A methionine projects from a helix of the anti-sigma factor antagonist of Bacteroidaceae, in a site that also presents leucines, a phenylalanine, serines and an arginine. This protein is the target of a helical minibinder of 94 residues.

Target sequence: MEIKIENTGDRIVVSLIGRLDTITVGELEQQVLPLLKAGTDMLFDCNGLEYISSSGLRLILLAHKKLSASEGRLALSNVAPSIKSIFDMTGFTSLLNFE

Starting binder: NESEEAKELRKEVKSILLEVFIKLDDKVEETGNEEIEELAFEMIDILIAIKEVEKAIEEGEEDEEKLEELEKMYKELRKLAKKLKKKIEEAANQ

Predicted structure:
């Protein structure tokens, strides 16, 4: 899994490339958790995301909750239909912000 | 074609997951939330596995083994849904 992080001045863009699963989620967590400061506008760009497991969903939910509670925001973009169906069937689509 | 029982179960599972993650989040943390959350993510693991097998079948890889695997996964999902619903009710009565 490849992770690219860019600060565009207005938001932090985290690009996810490959598989977000039990093997790879720890690396994403280590890079993202320090960035979950109060007021942060974060975007997960899922253009390269090929697979997500329950551990990946758990991390996304954690980031969403921390930012929402601290006047920040997490959004997801470019989610492929196969990944979106996972969000749909788990109910996470109604919890998360998509652009 | 998917059975009515499978459709009903998926609706029930989605409702349970929304209850865990939206409505009971604070209460679950106060009353032993680790087991409830772990069961919820176990159900999510099964949902993802079901989707992968169903996708393979849609792409023409249907066989008796995959159909048996689906049946087992739906049985396990039903079992976890009942267990998790009971634990949510027990936590709500605290």
């Amino acid at each position: 899994m490849e992770i690219k992080i860019e600060n565009t001045g207005d938001r932090i863009v985290v690009s996810l490339i490959g598989r977000l699963d039990t093997i790879t989620v720890g690396e994403l967590e280590q890079q993202v958790l320090p960035l979950l400061k109060a007021g942060t506008d974060m975007l997960f760009d899922c253009n390269g995301l090929e697979y997500i497991s329950s551990s990946g969903l758990r991390l996304i939910l954690l980031a969403h909750k921390k930012l929402s509670a601290s006047e920040g925001r997490l959004a997801l973009s470019n989610v492929a239909p196969s990944i979106k169906s996972i969000f749909d069937m788990t109910g996470f689509t109604s919890l998360l912000n998509f652009e | 074609n998917e059975s009515e029982e499978a459709k009903e179960l998926r609706k029930e599972v989605k409702s349970i997951l929304l209850e865990v993650f939206i409505k009971l989040d604070d209460k679950v943390e106060e009353t032993g939330n680790e087991e409830i959350e772990e069961l919820a993510f176990e159900m999510i693991d099964i949902l993802i596995a079901i989707k992968e097998v169903e996708k393979a079948i849609e792409e023409g890889e249907e066989d008796e083994e995959k159909l048996e695997e689906l049946e087992k996964m739906y049985k396990e999902l039903r079992k976890l849904a009942k267990k998790l619903k009971k634990k949510i009710e027990e936590a709500a009565n605290q």

Every structure here is predicted, and every verdict on binding is inferred from those models rather than measured.

The binder's first helix lies along target Thr90, Gly91 and Leu95, while its second covers target Ser54, Arg58, Ile86 and that methionine, Met89. Each step mutates the running best, initially the starting binder.

Step 1 makes p.Leu47Arg in helix 2, where the leucine rests against target Met89. The variant ranks better and becomes the running best. Arginine keeps that contact, plausibly through its long stem, while binder Ile44 loses target Phe92. These contacts do not explain the gain.

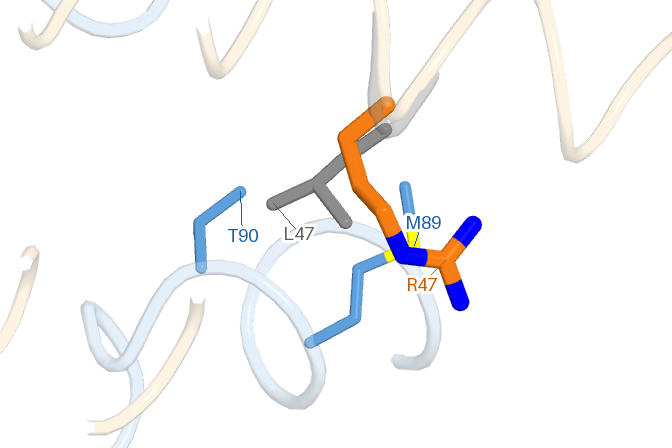
The mutation p.Leu47Arg beside target Met89 and Thr90, with the old side chain gray, the new one orange and target residues blue. These views use one predicted model apiece and draw its polar contacts as dashes; the text follows the consensus of the predictions, so the two can differ.

In step 2, p.Ile44Phe replaces a helix 2 residue touching target Ser54 and Thr90. Predicted binding is far weaker. The ring additionally reaches target Leu57 and Ile86, but binder Phe41 loses Leu57 and binder Ile48 loses Ile86 and Met89, suggesting that the extra bulk displaces its neighbors.

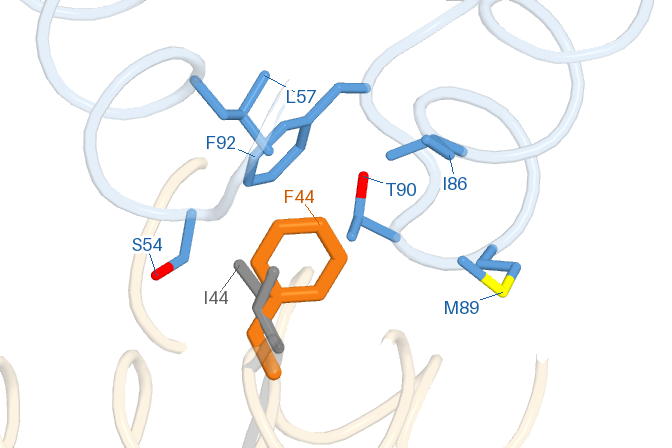
The mutation p.Ile44Phe among target Ser54, Leu57, Ile86 and Thr90.

Step 3, p.Arg47Lys, exchanges the arginine lying against target Met89. It ranks far worse. Lysine still meets Met89, although binder Lys51 loses target Ile86. Positive charge alone is apparently insufficient at position 47.

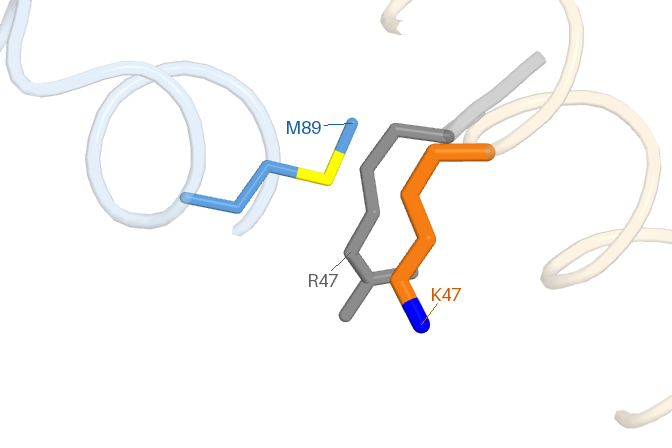
The mutation p.Arg47Lys beside target Met89.

Step 4 combines p.Phe41Ser and p.Arg47Asp in helix 2, where the phenylalanine touches target Ser54, Leu57 and Arg58, and the arginine touches Met89. The pair is predicted to diminish binding greatly. No reliable placement of the binder emerges, and the effects of removing a ring and reversing a charge cannot be separated.

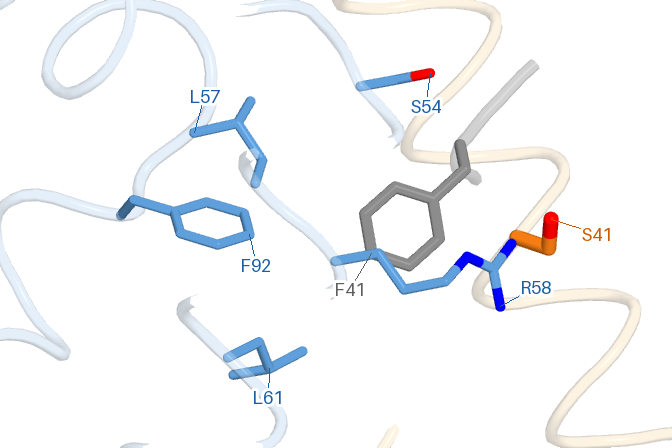
The mutation p.Phe41Ser, overlaid on the earlier pose, near target Ser54, Leu57 and Arg58.

With p.Arg47Gly, step 5 removes the side chain facing target Met89. Predicted binding is weaker. Glycine only grazes Met89, and binder Phe41, Ile48 and Lys51 lose hydrophobic contacts, despite new interactions with target Ser54 and Ser85. Reduced packing is a plausible cause, though it cannot explain why lysine fares worse still.

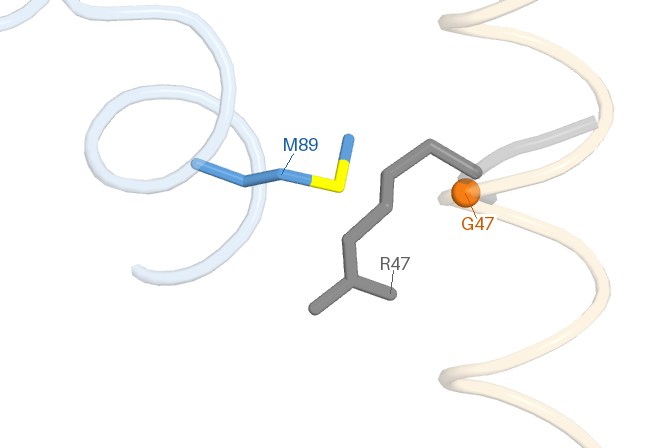
The mutation p.Arg47Gly next to target Met89.

Step 6 applies p.Phe41Leu to the ring that meets target Ser54, Leu57 and Arg58. The change is computed to be strongly unfavorable. Leucine retains Ser54 and Arg58 but misses Leu57, the binder shifts, and its Lys14 loses a hydrogen bond to the backbone of target Asp88. A shorter, branched side chain probably cannot fill the ring's place.

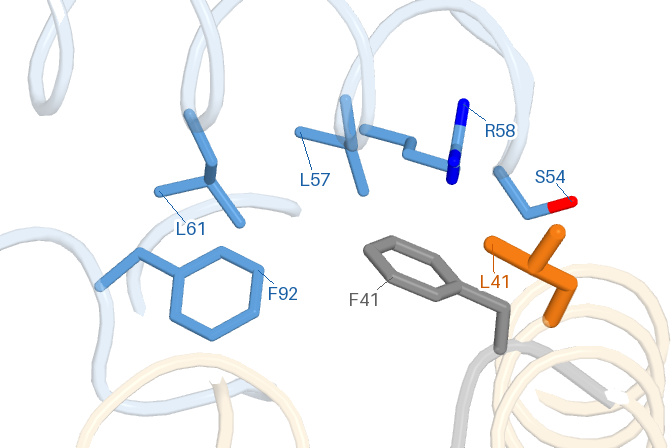
The mutation p.Phe41Leu with target Ser54, Leu57 and Arg58.

Step 7 introduces p.Phe21Leu in helix 1, where the ring contacts target Leu61 and Phe92. This is predicted to boost binding and joins p.Leu47Arg in the running best. Leucine nestles against target Gly91, Phe92 and Leu95. Binder Leu24 takes up target Leu61 and bonds through its backbone to target Lys65, while binder Asp25 trades a salt bridge with Lys65 for a hydrogen bond to target His64. The smaller residue may let the helix settle more closely.

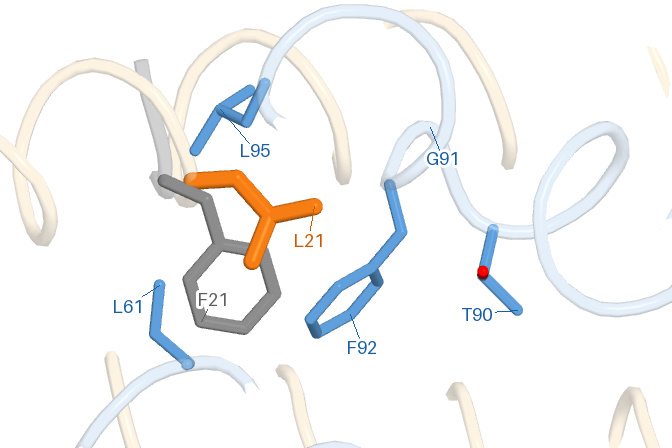
The mutation p.Phe21Leu among target Leu61, Gly91, Phe92 and Leu95.

In step 8, p.Tyr74Met alters a helix 3 residue with no persistent target contact. The variant ranks far worse, and its placement is uncertain. The tyrosine may support the binder's own fold, but interface contacts offer no explanation.

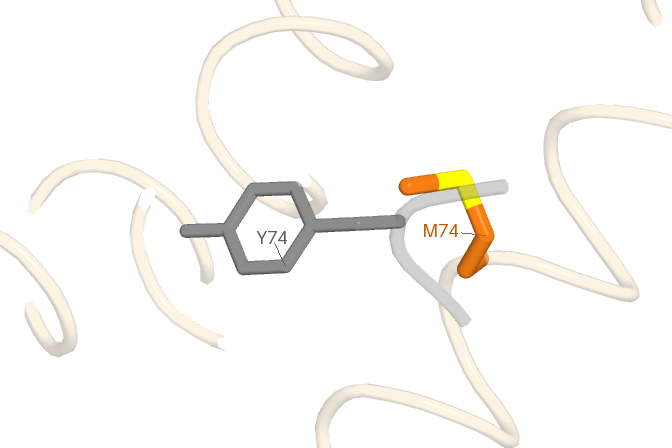
The mutation p.Tyr74Met, overlaid on the earlier pose, with no target residue near enough to draw.

Step 9, p.Leu18Phe, enlarges a helix 1 residue lying over target Gly91. It is predicted to be very harmful. The ring only brushes Gly91 and Ser94, and binder Leu21 and Leu24 lose packing, although Ile22 and Asp25 recover contacts. Glycine permits a close approach, which a bulky ring may obstruct.

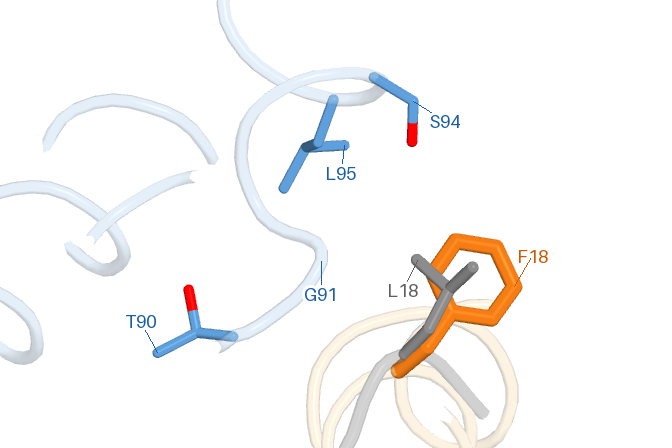
The mutation p.Leu18Phe near target Gly91 and Ser94.

Step 10 makes p.Leu17Lys in helix 1, where leucine leans on target Thr90. Predicted binding is much weaker. Lysine finds no lasting partner, binder Lys14 loses target Asp88 and Met89, and binder Leu21 loses target Gly91. A charged tip probably suits the threonine's methyl group less well than leucine does.

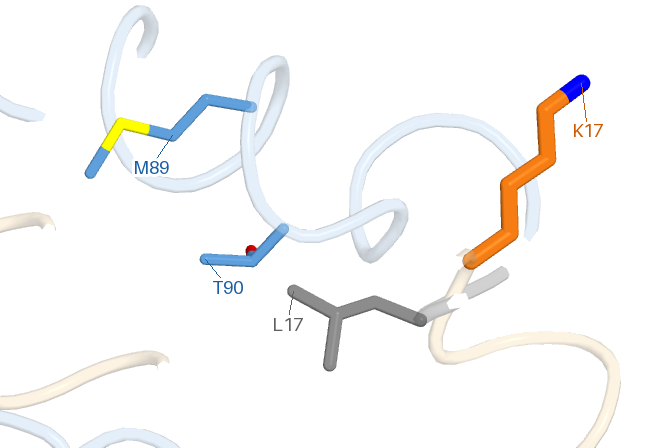
The mutation p.Leu17Lys beside target Met89 and Thr90.

In step 11, p.Phe41Gln replaces a ring that now touches target Phe92 as well as Ser54, Leu57 and Arg58. This is computed to be highly unfavorable, with no dependable binding geometry. A polar amide is likely a poor match for the leucine and phenylalanine.

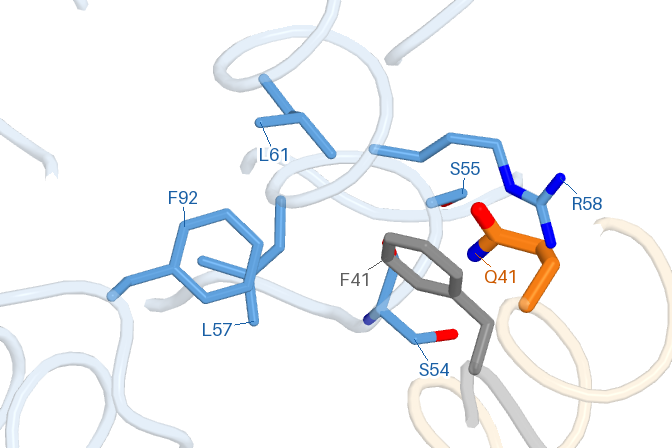
The mutation p.Phe41Gln, overlaid on the earlier pose, near target Leu57, Arg58 and Phe92.

Step 12 tries p.Phe41Glu against the same target residues. It ranks far worse, and the binder cannot be placed with confidence. Although glutamate could in principle pair with target Arg58, burying a charge in place of the ring probably costs more.

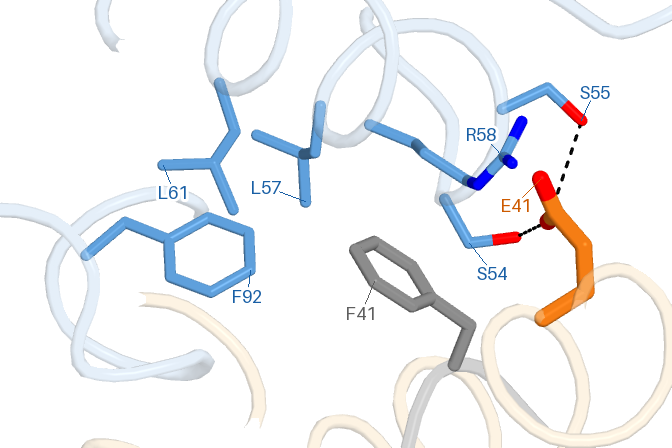
The mutation p.Phe41Glu with target Leu57, Arg58 and Phe92.

Step 13 repeats p.Phe41Leu, now with binder Leu21 present and target Phe92 among the ring's partners. Again it is predicted to diminish binding sharply. Leucine touches target Ser54 and Arg58 and gains a backbone hydrogen bond to Ser54, but reaches neither Leu57 nor Phe92. Hydrophobicity without the ring's reach seems inadequate.

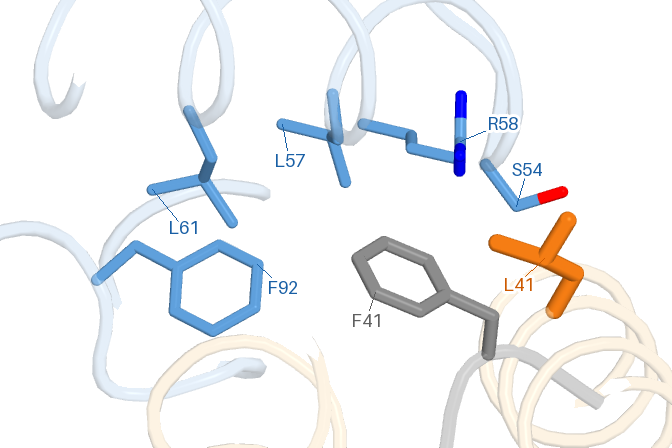
The mutation p.Phe41Leu among target Ser54, Leu57, Arg58 and Phe92.

Step 14 pairs p.Leu17Tyr, at the contact with target Thr90, with p.Lys27Glu, in a loop touching target Ala69. Predicted binding is far weaker. Tyrosine keeps Thr90 and hydrogen bonds to its backbone, but the glutamate has no steady partner, and binder Lys14 and Leu21 lose the same contacts as in step 10. Either mutation could be responsible.

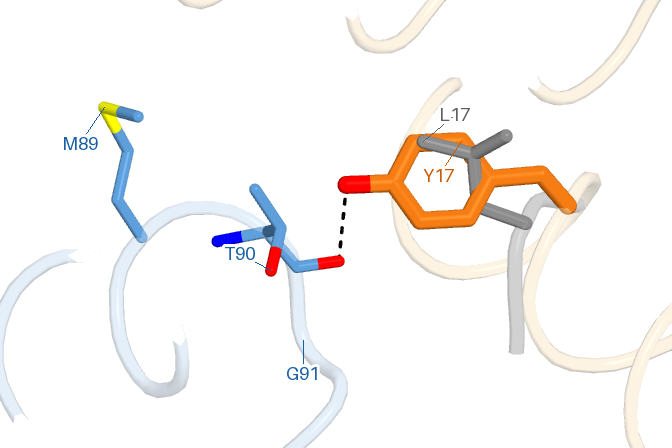
The mutation p.Leu17Tyr near target Met89, Thr90 and Gly91, with the old binder overlaid on the new pose.

In step 15, p.Glu52Ile replaces a helix 2 glutamate that touches and hydrogen bonds to target Tyr51. The mutation is predicted to be very harmful and leaves the pose unresolved. This edge may prefer a polar side chain.

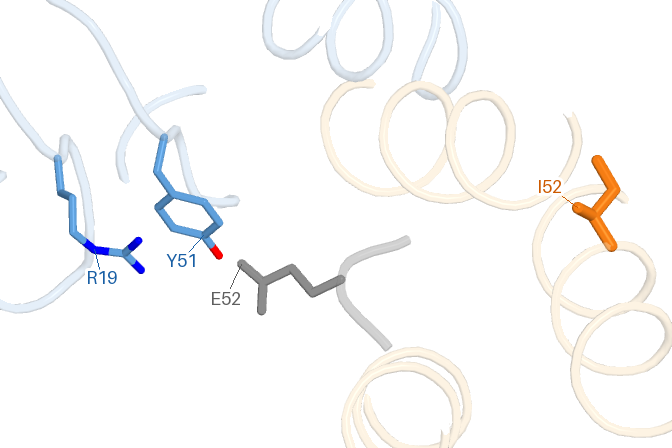
The mutation p.Glu52Ile, overlaid on the earlier pose, near target Arg19 and Tyr51.

Step 16, p.Lys14Arg, changes the helix 1 residue that touches target Asp88 and Met89 and bonds to the Asp88 backbone. The ranking is about the same, so lysine stays. Arginine preserves the hydrogen bond and the Met89 contact, suggesting that either long donor serves.

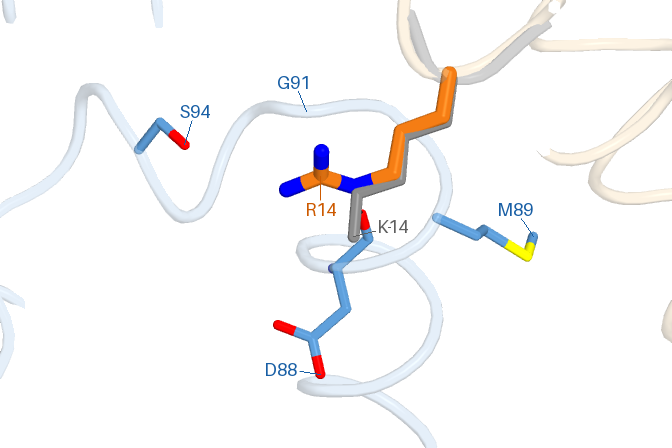
The mutation p.Lys14Arg beside target Asp88 and Met89.

Step 17 makes p.Ile48Leu in helix 2, where isoleucine spans target Tyr51, Ser53, Ile86 and Met89. It is predicted to be harmless but brings no gain and is not retained. Leucine keeps only Ser53 and Ile86, and binder Glu52 loses its hydrogen bond to target Tyr51, so the lost interactions appear dispensable.

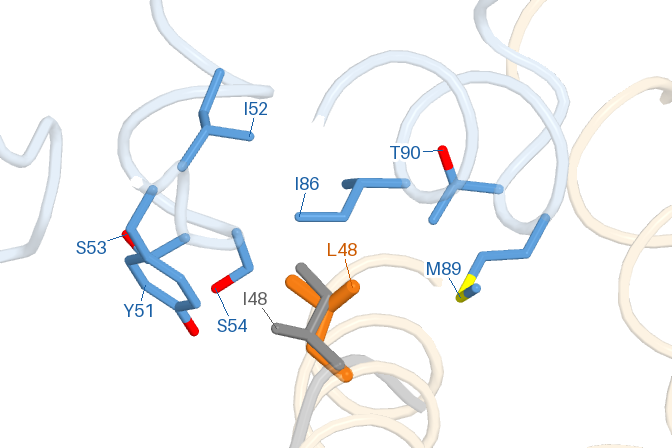
The mutation p.Ile48Leu among target Tyr51, Ser53, Ile86 and Met89.

Step 18 combines p.Glu38Asp and p.Lys51Tyr in helix 2. The glutamate has no stable contact in the running best, while the lysine touches target Ile86 and Met89. Predicted binding is stronger, and both are carried forward. Binder Asp38 forms a salt bridge with target Arg58, and binder Tyr51 covers target Ser85, Ile86 and Met89. Meanwhile, binder Lys14 and Ile48 release Met89, and Glu52 loses its hydrogen bond. The charge pairing, the broad ring or both may account for the gain.

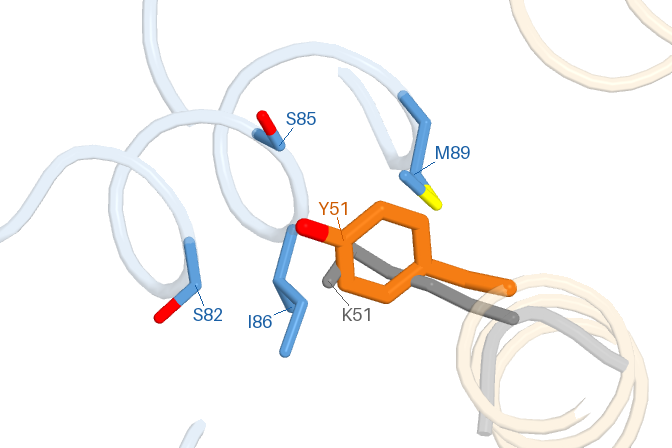
The mutation p.Lys51Tyr with target Ser85, Ile86 and Met89.

In step 19, p.Ala56Ser alters a helix 2 residue with no sustained target contact. Predicted binding is essentially unchanged, and the running best stands. Serine also finds no partner, which probably explains the indifference.

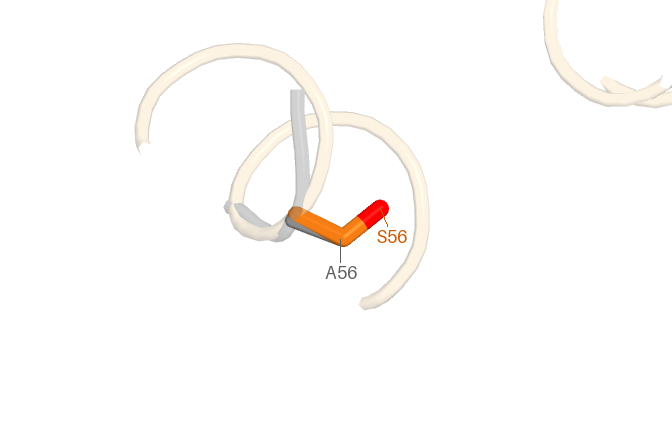
The mutation p.Ala56Ser, with no target residue near enough to draw.

The overall best design carries p.Phe21Leu, p.Glu38Asp, p.Leu47Arg and p.Lys51Tyr. It ranks far better than the start, and its interface is predicted with confidence.

Final binder: NESEEAKELRKEVKSILLEVLIKLDDKVEETGNEEIEDLAFEMIDIRIAIYEVEKAIEEGEEDEEKLEELEKMYKELRKLAKKLKKKIEEAANQ

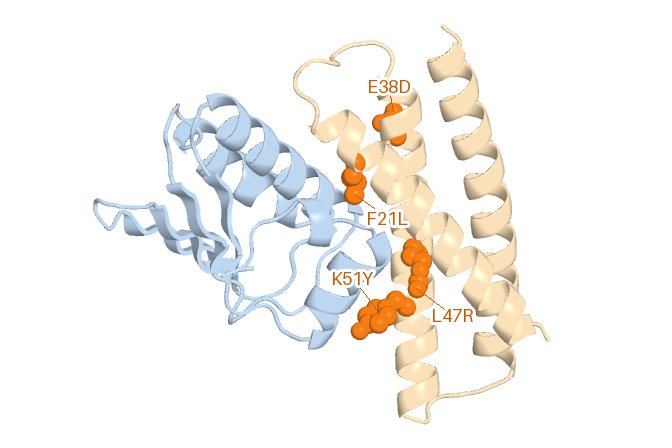
The final complex, with the target pale blue, the binder pale orange and side chains that differ from the start as orange spheres.

Against this target, the predictions favor a closely fitted hydrophobic center with polar edges. On binder helix 2, they favor Phe41 against target Leu57, Arg58, Leu61 and Phe92, aliphatic residues at 44 and 48, and arginine at 47 beside target Met89. Binder Asp38 and Tyr51 are favored as a pair, facing target Arg58 and the Ile86 patch respectively, with Glu52 kept beside target Tyr51. On binder helix 1, they favor leucines at 17, 18 and 21 over target Thr90 to Leu95, and lysine or arginine at 14 to bond with the target Asp88 backbone. They disfavor smaller or polar replacements at binder position 41, phenylalanine at 18, 21 or 44, lysine at 17, lysine or glycine at 47, isoleucine at 52, and methionine in place of Tyr74, even though it lies away from the interface.